Student: What surface does this minibinder cover on its target, the Legionella anti-anti-sigma factor?

Target: MNSSSFIPAEHLLFTTVEAERKRLLDYCCSSTGKLLTIDLNKVSQCDSAGLAFLIEFKRLARIYNKQGKIKGITNAIFALAEFCGVDQILVEEHQE

Starting binder: DAKEAFDEARRLFEEVSERLEKASKKKGISRKAIRLAILFASQANKSSKKEEEDPEEVVKNLRYNVRLLSNIADYLSN

Predicted complex (target, then binder):
Amino acid sequence: MNSSSFIPAEHLLFTTVEAERKRLLDYCCSSTGKLLTIDLNKVSQCDSAGLAFLIEFKRLARIYNKQGKIKGITNAIFALAEFCGVDQILVEEHQE
Amino acid sequence: DAKEAFDEARRLFEEVSERLEKASKKKGISRKAIRLAILFASQANKSSKKEEEDPEEVVKNLRYNVRLLSNIADYLSN
């Protein structure tokens, strides 16, 4: 329960991120502690909406005054993030 | 109506693109962030052309993605 990770569905796409939104919000809102983690280990497809969903996670973590950590970033996801100039946001872990 | 929702989404994605461009000139964010809005517009266009889909679900999906991109643009700009 405490230290748990949010595990998205296999596809984080323009057509699927809406279905994931409530689970993400509930996780960010109800999680205890100062660390929120998304684990991308199950994610096999991610497009620009999926990338934005991950950045939204970082935004929500900041709103809840917590650190947002993203695990399991694949080379494909990182390349997309680099293409959109947001790769540093995905790999940032913390700063006071 | 899915067409009306698509037209609304196009206007909002264009607005977001302008915000990101302005932010890249005034703030330290990368100009590459505009590419995110461009990709969203492309995906929205593909989604709106799937006439086999339930129109109500298409509208829900488009509106969420518009809000998602808008939130991200605000976050990146601050």

Tutor: Its second and third helices cover the target's F14 loop, the helical stretch from S48 to R62, and the patch around F83 and C84. Every structure and binding effect here is a prediction, plausible but unmeasured. Each trial makes swaps in the best binder so far, the template.

Student: Do L to Y at position 39, A to R at 44 and L to V at 68 undermine the template's binding?

Tutor: Yes, severely, by prediction. The original residues touch the target's F83, F14 and A52 respectively, among others. The variant has no reliable placement, so no single swap can be blamed.

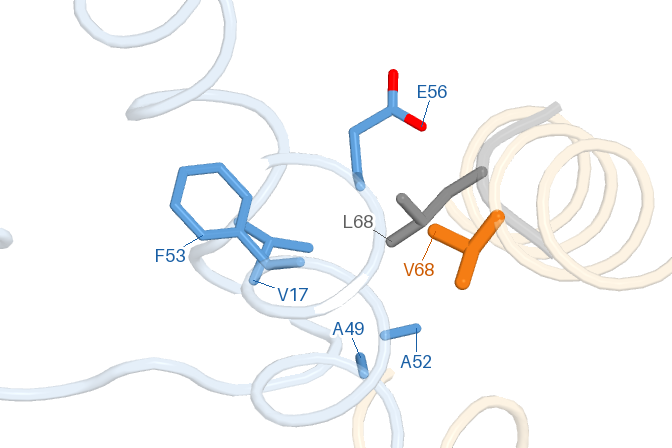
L to V at 68, overlaid on the earlier pose near target A52, F53 and E56 (old side chain gray, new orange, target blue). Each close-up shows one of several predicted models, with close polar atoms joined by dashes; some don't hold up in repeat predictions, and the text doesn't count them.

Student: Do K to V at position 32, L to Y at 36 and F to Y at 40 help or hurt?

Tutor: They hurt badly in the prediction, leaving the pose uncertain. Binder L36 and F40 rest on the target's small S48, where added hydroxyls may not fit.

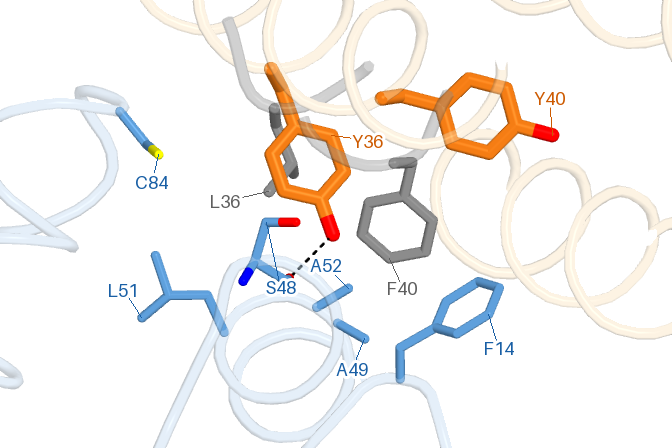
Tyrosines at 36 and 40, near target S48, A52 and C84.

Student: Describe binding with L to F at position 36 and F to Y at 40.

Tutor: Predicted to be far weaker, again without a trustworthy pose. Both side chains grow, so crowding around the target's S48 is plausible.

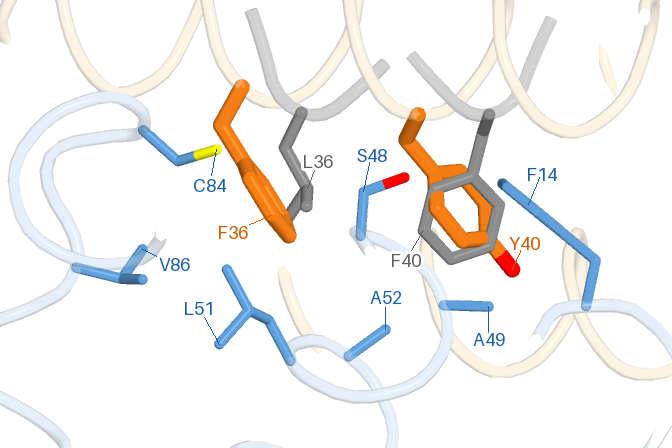
L to F at 36 and F to Y at 40, near target S48 and C84.

Student: What do F to W at position 40, Q to V at 43 and A to K at 44 do?

Tutor: They greatly weaken predicted binding, and no dependable pose emerges. Binder Q43 and A44 originally touch the target's F14, whose ring may be a poor neighbor for a long, charged replacement.

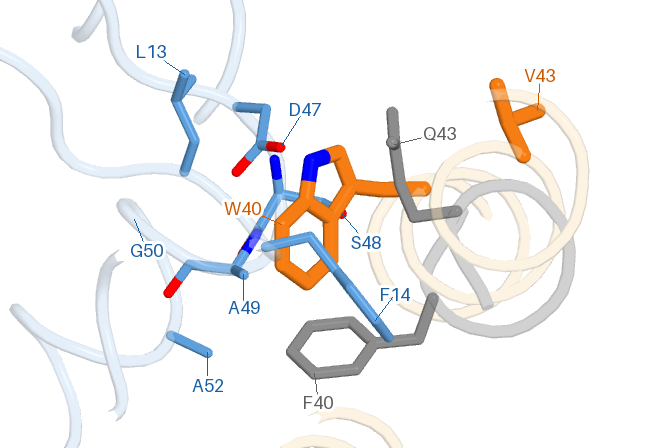
F to W at 40 and Q to V at 43, overlaid near target F14 and S48.

Student: Tell me plainly: do N to H at position 61 and N to Q at 71 help or harm?

Tutor: They harm modelled binding greatly. Binder H61 touches target F14 and T15 but loses asparagine's hydrogen bond to the F14 backbone. Binder Q71 contacts target E56 instead of R59, and binder L68 leaves target F53.

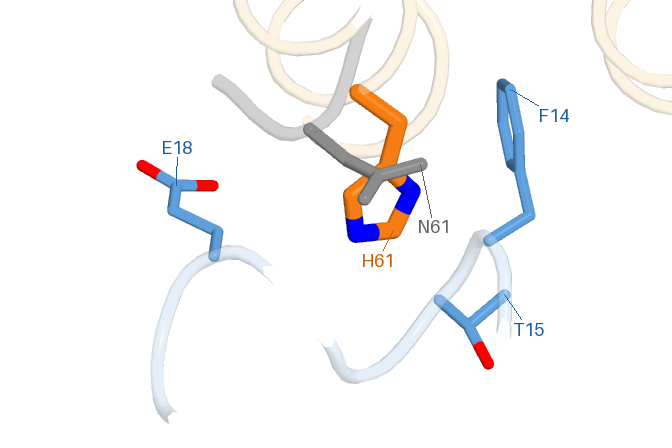
N to H at 61, beside target F14 and T15.

Student: N to D at position 65, I to K at 72 and Y to M at 75 would impair recognition. True?

Tutor: True, heavily, as computed, and the pose is unresolved. Binder N65 hydrogen-bonds to the target's F14 backbone, while I72 and Y75 cover target I55. Putting charges into such close contacts could be costly.

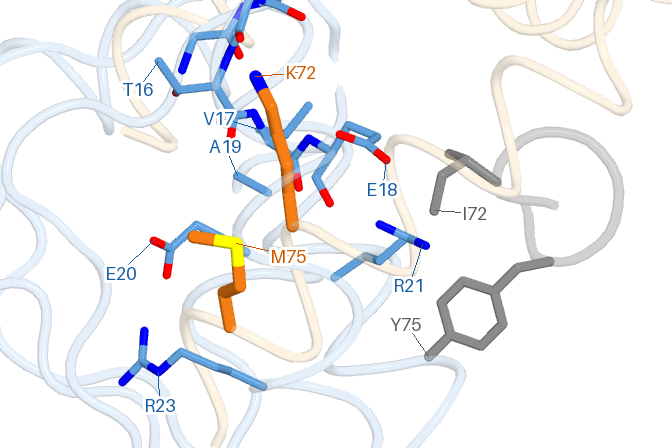
I to K at 72 and Y to M at 75, overlaid with target L13 through R21.

Student: Does R to F at position 35 undermine the template?

Tutor: Yes, the predicted loss is large, with no convincing pose. Binder R35 lies against target F83 and hydrogen-bonds to its backbone, a bond phenylalanine's side chain cannot make.

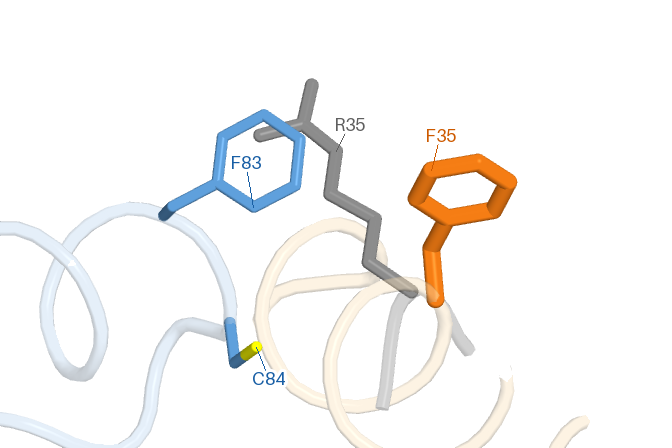
R to F at 35, overlaid near target F83 and C84.

Student: Do K to R at position 32, F to W at 40 and N to L at 61 help or hurt?

Tutor: They hurt greatly, by prediction, and the placement is unreliable. Binder F40 sits on target S48, A49 and A52, perhaps too snugly for a bigger ring, though that swap never appears alone.

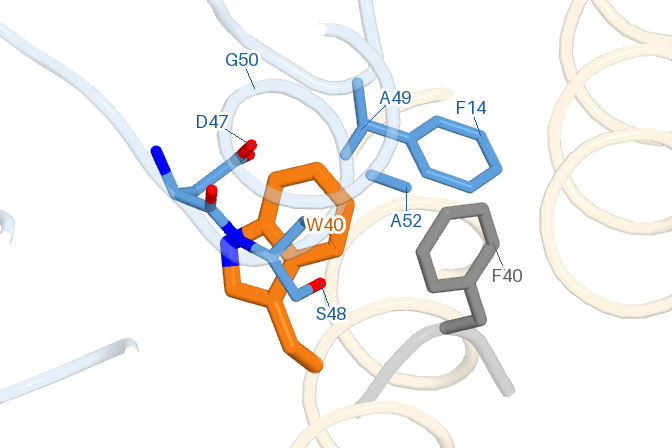
F to W at 40, overlaid near target S48, A49 and A52.

Student: Describe binding with S to L at position 47, I to V at 72 and Y to F at 75.

Tutor: Predicted to be tighter, so this becomes the template. Binder L47 offers target F14 a greasier partner, and V72 keeps isoleucine's contacts. Binder F75 loses a hydrogen bond to target R62 but still lies along I55, K58, R59 and R62. Binder Q43 also gains a hydrogen bond to target D47. The credit cannot be divided.

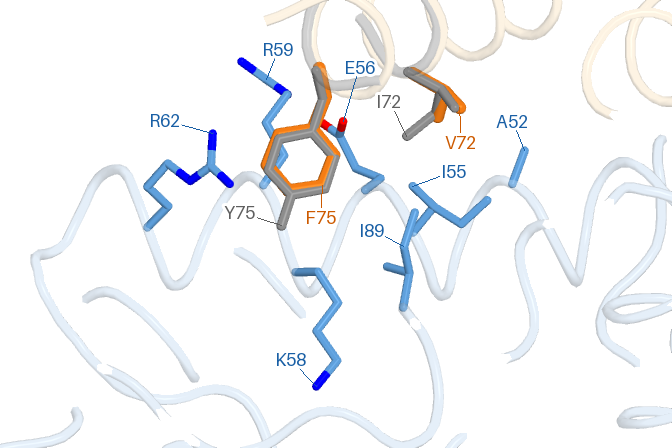
I to V at 72 and Y to F at 75, against target I55, E56 and R62.

Student: What do R to E at position 35 and Y to F at 64 do?

Tutor: They sharply weaken computed binding. Binder F64 keeps tyrosine's contacts, whereas E35 loses target C84 and the hydrogen bond to F83. I suspect the glutamate, which cannot donate to a backbone carbonyl.

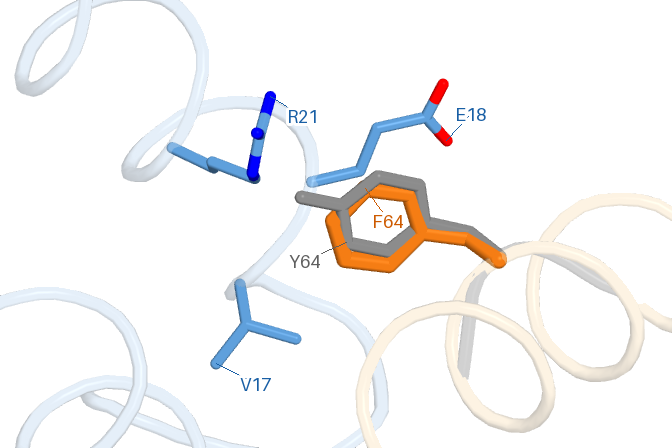
Y to F at 64, beside target V17, E18 and R21.

Student: Plainly, do R to K at position 35, K to M at 60 and L to H at 62 help or harm?

Tutor: They do great harm in the model. Binder K35 keeps the hydrogen bond to target F83 but loses C84, M60 leaves target E18, and H62 only grazes target F14. Keeping that bond is apparently not enough.

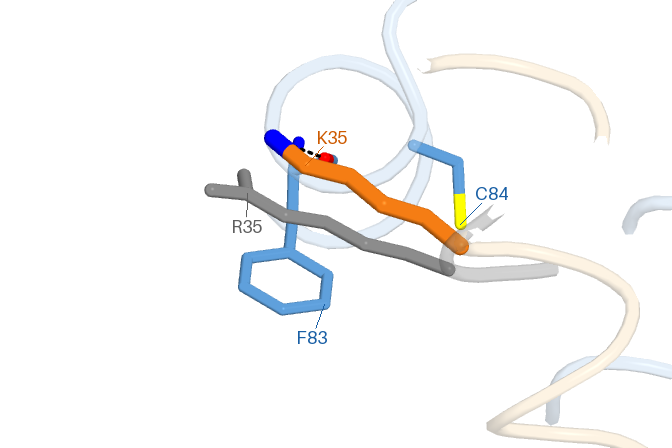
R to K at 35, near target F83 and C84.

Student: K to R at position 32, K to R at 60 and N to G at 65 would impair recognition. True?

Tutor: True, predicted recognition declines. Binder R32 gains a hydrogen bond to the target's E82 backbone, and R60 a salt bridge with target E18. But G65 loses its hydrogen bond to target F14, and binder L62 loses that residue too. Glycine may also loosen the helix.

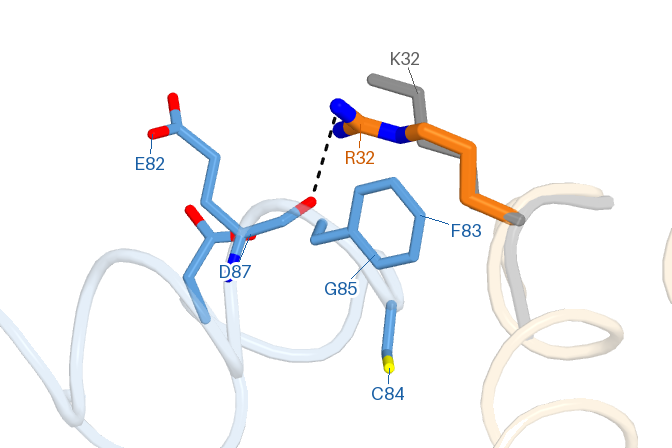
K to R at 32, near target E82, C84 and G85.

Student: Does N to S at position 61 undermine the template?

Tutor: No, it keeps pace in the prediction, and the template stays. Binder N61 touches target T15 in this template, while serine hydrogen-bonds to the F14 backbone. A small polar residue seems adequate.

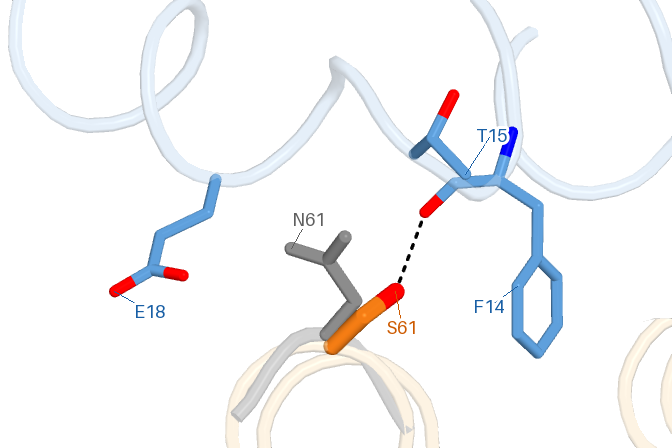
N to S at 61, near target F14 and T15.

Student: Does Y to F at position 64, alone, help or hurt?

Tutor: It helps predicted binding and is carried forward. The ring still meets target V17, E18 and R21, so the contacts don't explain the gain; perhaps the hydroxyl is costly to bury. This also points to binder E35 as the problem in the earlier pairing.

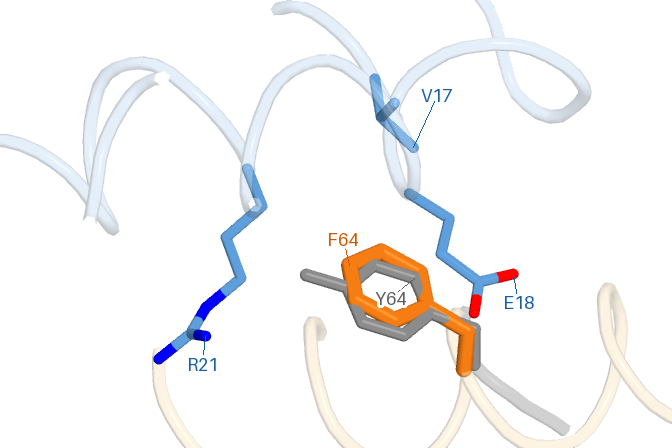
Y to F at 64, against target V17, E18 and R21.

Student: Describe binding with N to D at position 61 and F to L at 75.

Tutor: Weaker than the template's, as modelled. Binder D61 lacks the hydrogen bond this template makes to target F14, and brings negative charge near target E18. Binder L75 no longer reaches target I55 or K58. Either could matter.

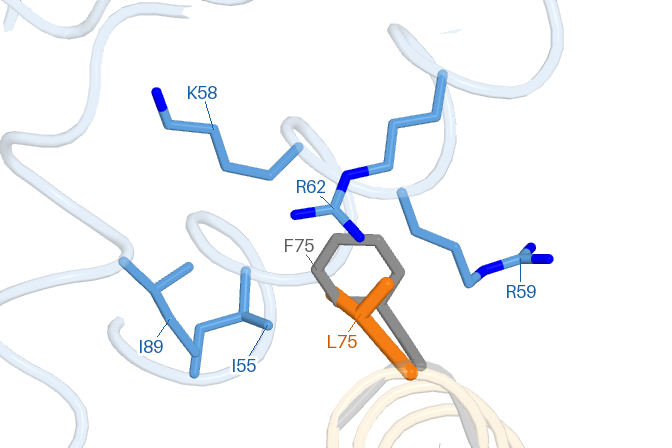
F to L at 75, near target I55, K58, R59 and R62.

Student: What do A to V at position 41 and E to Y at 53 do?

Tutor: They strengthen predicted binding, and both join the template. Neither position steadily touches the target, before or after. Binder F13 now meets target F14 and binder R35 meets target C84, although Q43 loses its hydrogen bond to target D47. The effect may be indirect, through the binder's own packing.

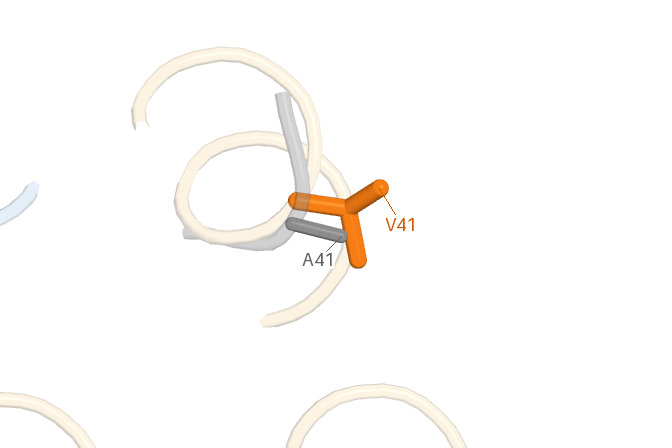
A to V at 41, with no target residue close enough to draw.

Student: Tell me plainly whether N to F at position 71 helps or harms.

Tutor: It harms predicted binding greatly. Asparagine touches target R59, while the ring spreads across I55, K58, R59 and R62. The pose shifts, and binder F13, R35 and L36 lose target F14, C84 and S48 respectively. The local gain seems to disturb the wider fit.

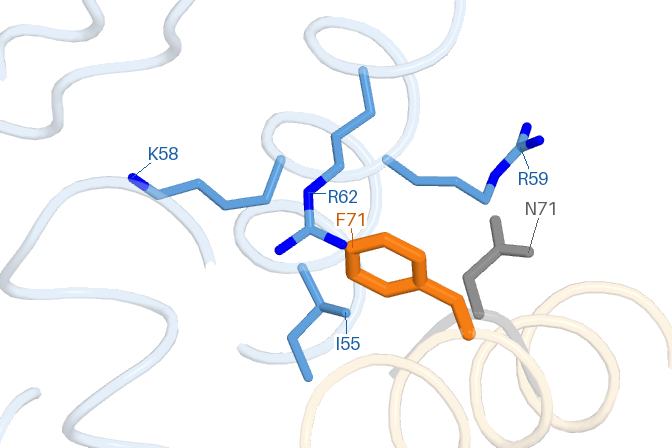
N to F at 71 near target I55 and R59, with the old binder laid onto the new pose.

Student: K to R at position 32, alone, would impair recognition. True?

Tutor: Not true; computed recognition stays steady, and the template keeps lysine. Arginine retains target C84 and G85, touches F83 and hydrogen-bonds to the E82 backbone, without evident benefit. It probably doesn't explain the losses in earlier trials containing it.

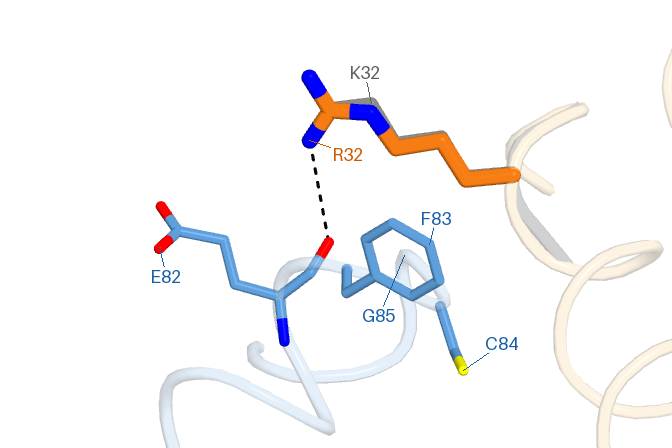
K to R at 32, beside target E82 through G85.

Student: Do L to F at position 47 and L to I at 68 undermine the template?

Tutor: Yes, the predicted drop is large. Binder F47 still meets target F14, and I68 adds target R21 to A52 and E56. However, binder F13 loses target F14 and binder K60 loses target E18. Extra bulk or altered branching may disturb the seating.

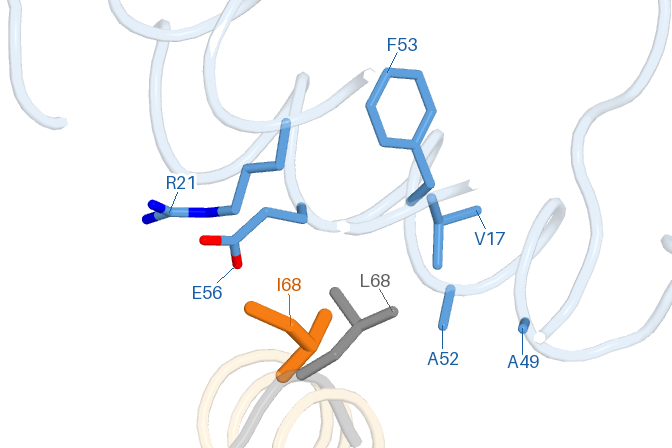
L to I at 68, near target R21, A52 and E56.

Student: Which design is best overall?

Tutor: The current template, predicted to bind far better than the start, with a confident interface. It carries V41, L47, Y53, F64, V72 and F75.

Final binder: DAKEAFDEARRLFEEVSERLEKASKKKGISRKAIRLAILFVSQANKLSKKEEYDPEEVVKNLRFNVRLLSNVADFLSN

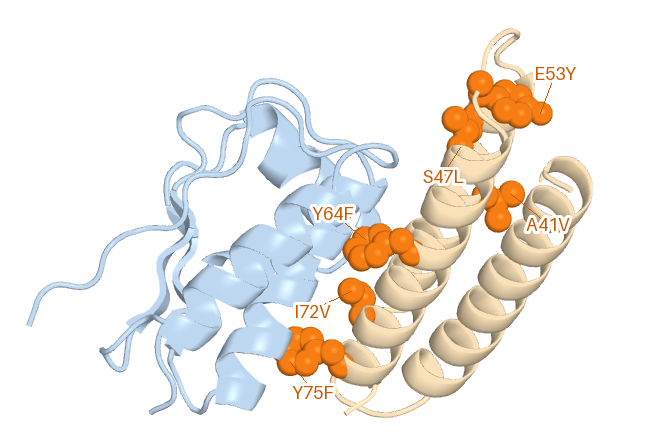
The final complex, target pale blue and binder pale orange, with changed side chains as orange spheres.

Student: What does this target want from a binder?

Tutor: The predictions favor surrounding target F14 with hydrophobic binder residues, F13, L47 and L62, while N65 hydrogen-bonds to its backbone and position 61 stays small, polar and uncharged. They favor binder L36, L39 and F40 over target S48, and arginine at 35 against target F83 and C84.

On the binder's third helix, they favor phenylalanine at 64 against target V17, E18 and R21, L68 and V72 over target A52 and E56, and F75 along target I55, K58, R59 and R62. Many of these preferences rest on grouped swaps, so they remain tentative.

They argue against replacing binder R35, enlarging 36 or 40, putting a ring at 71 or bringing negative charge near target E18. Extra contacts alone don't assure better predicted binding.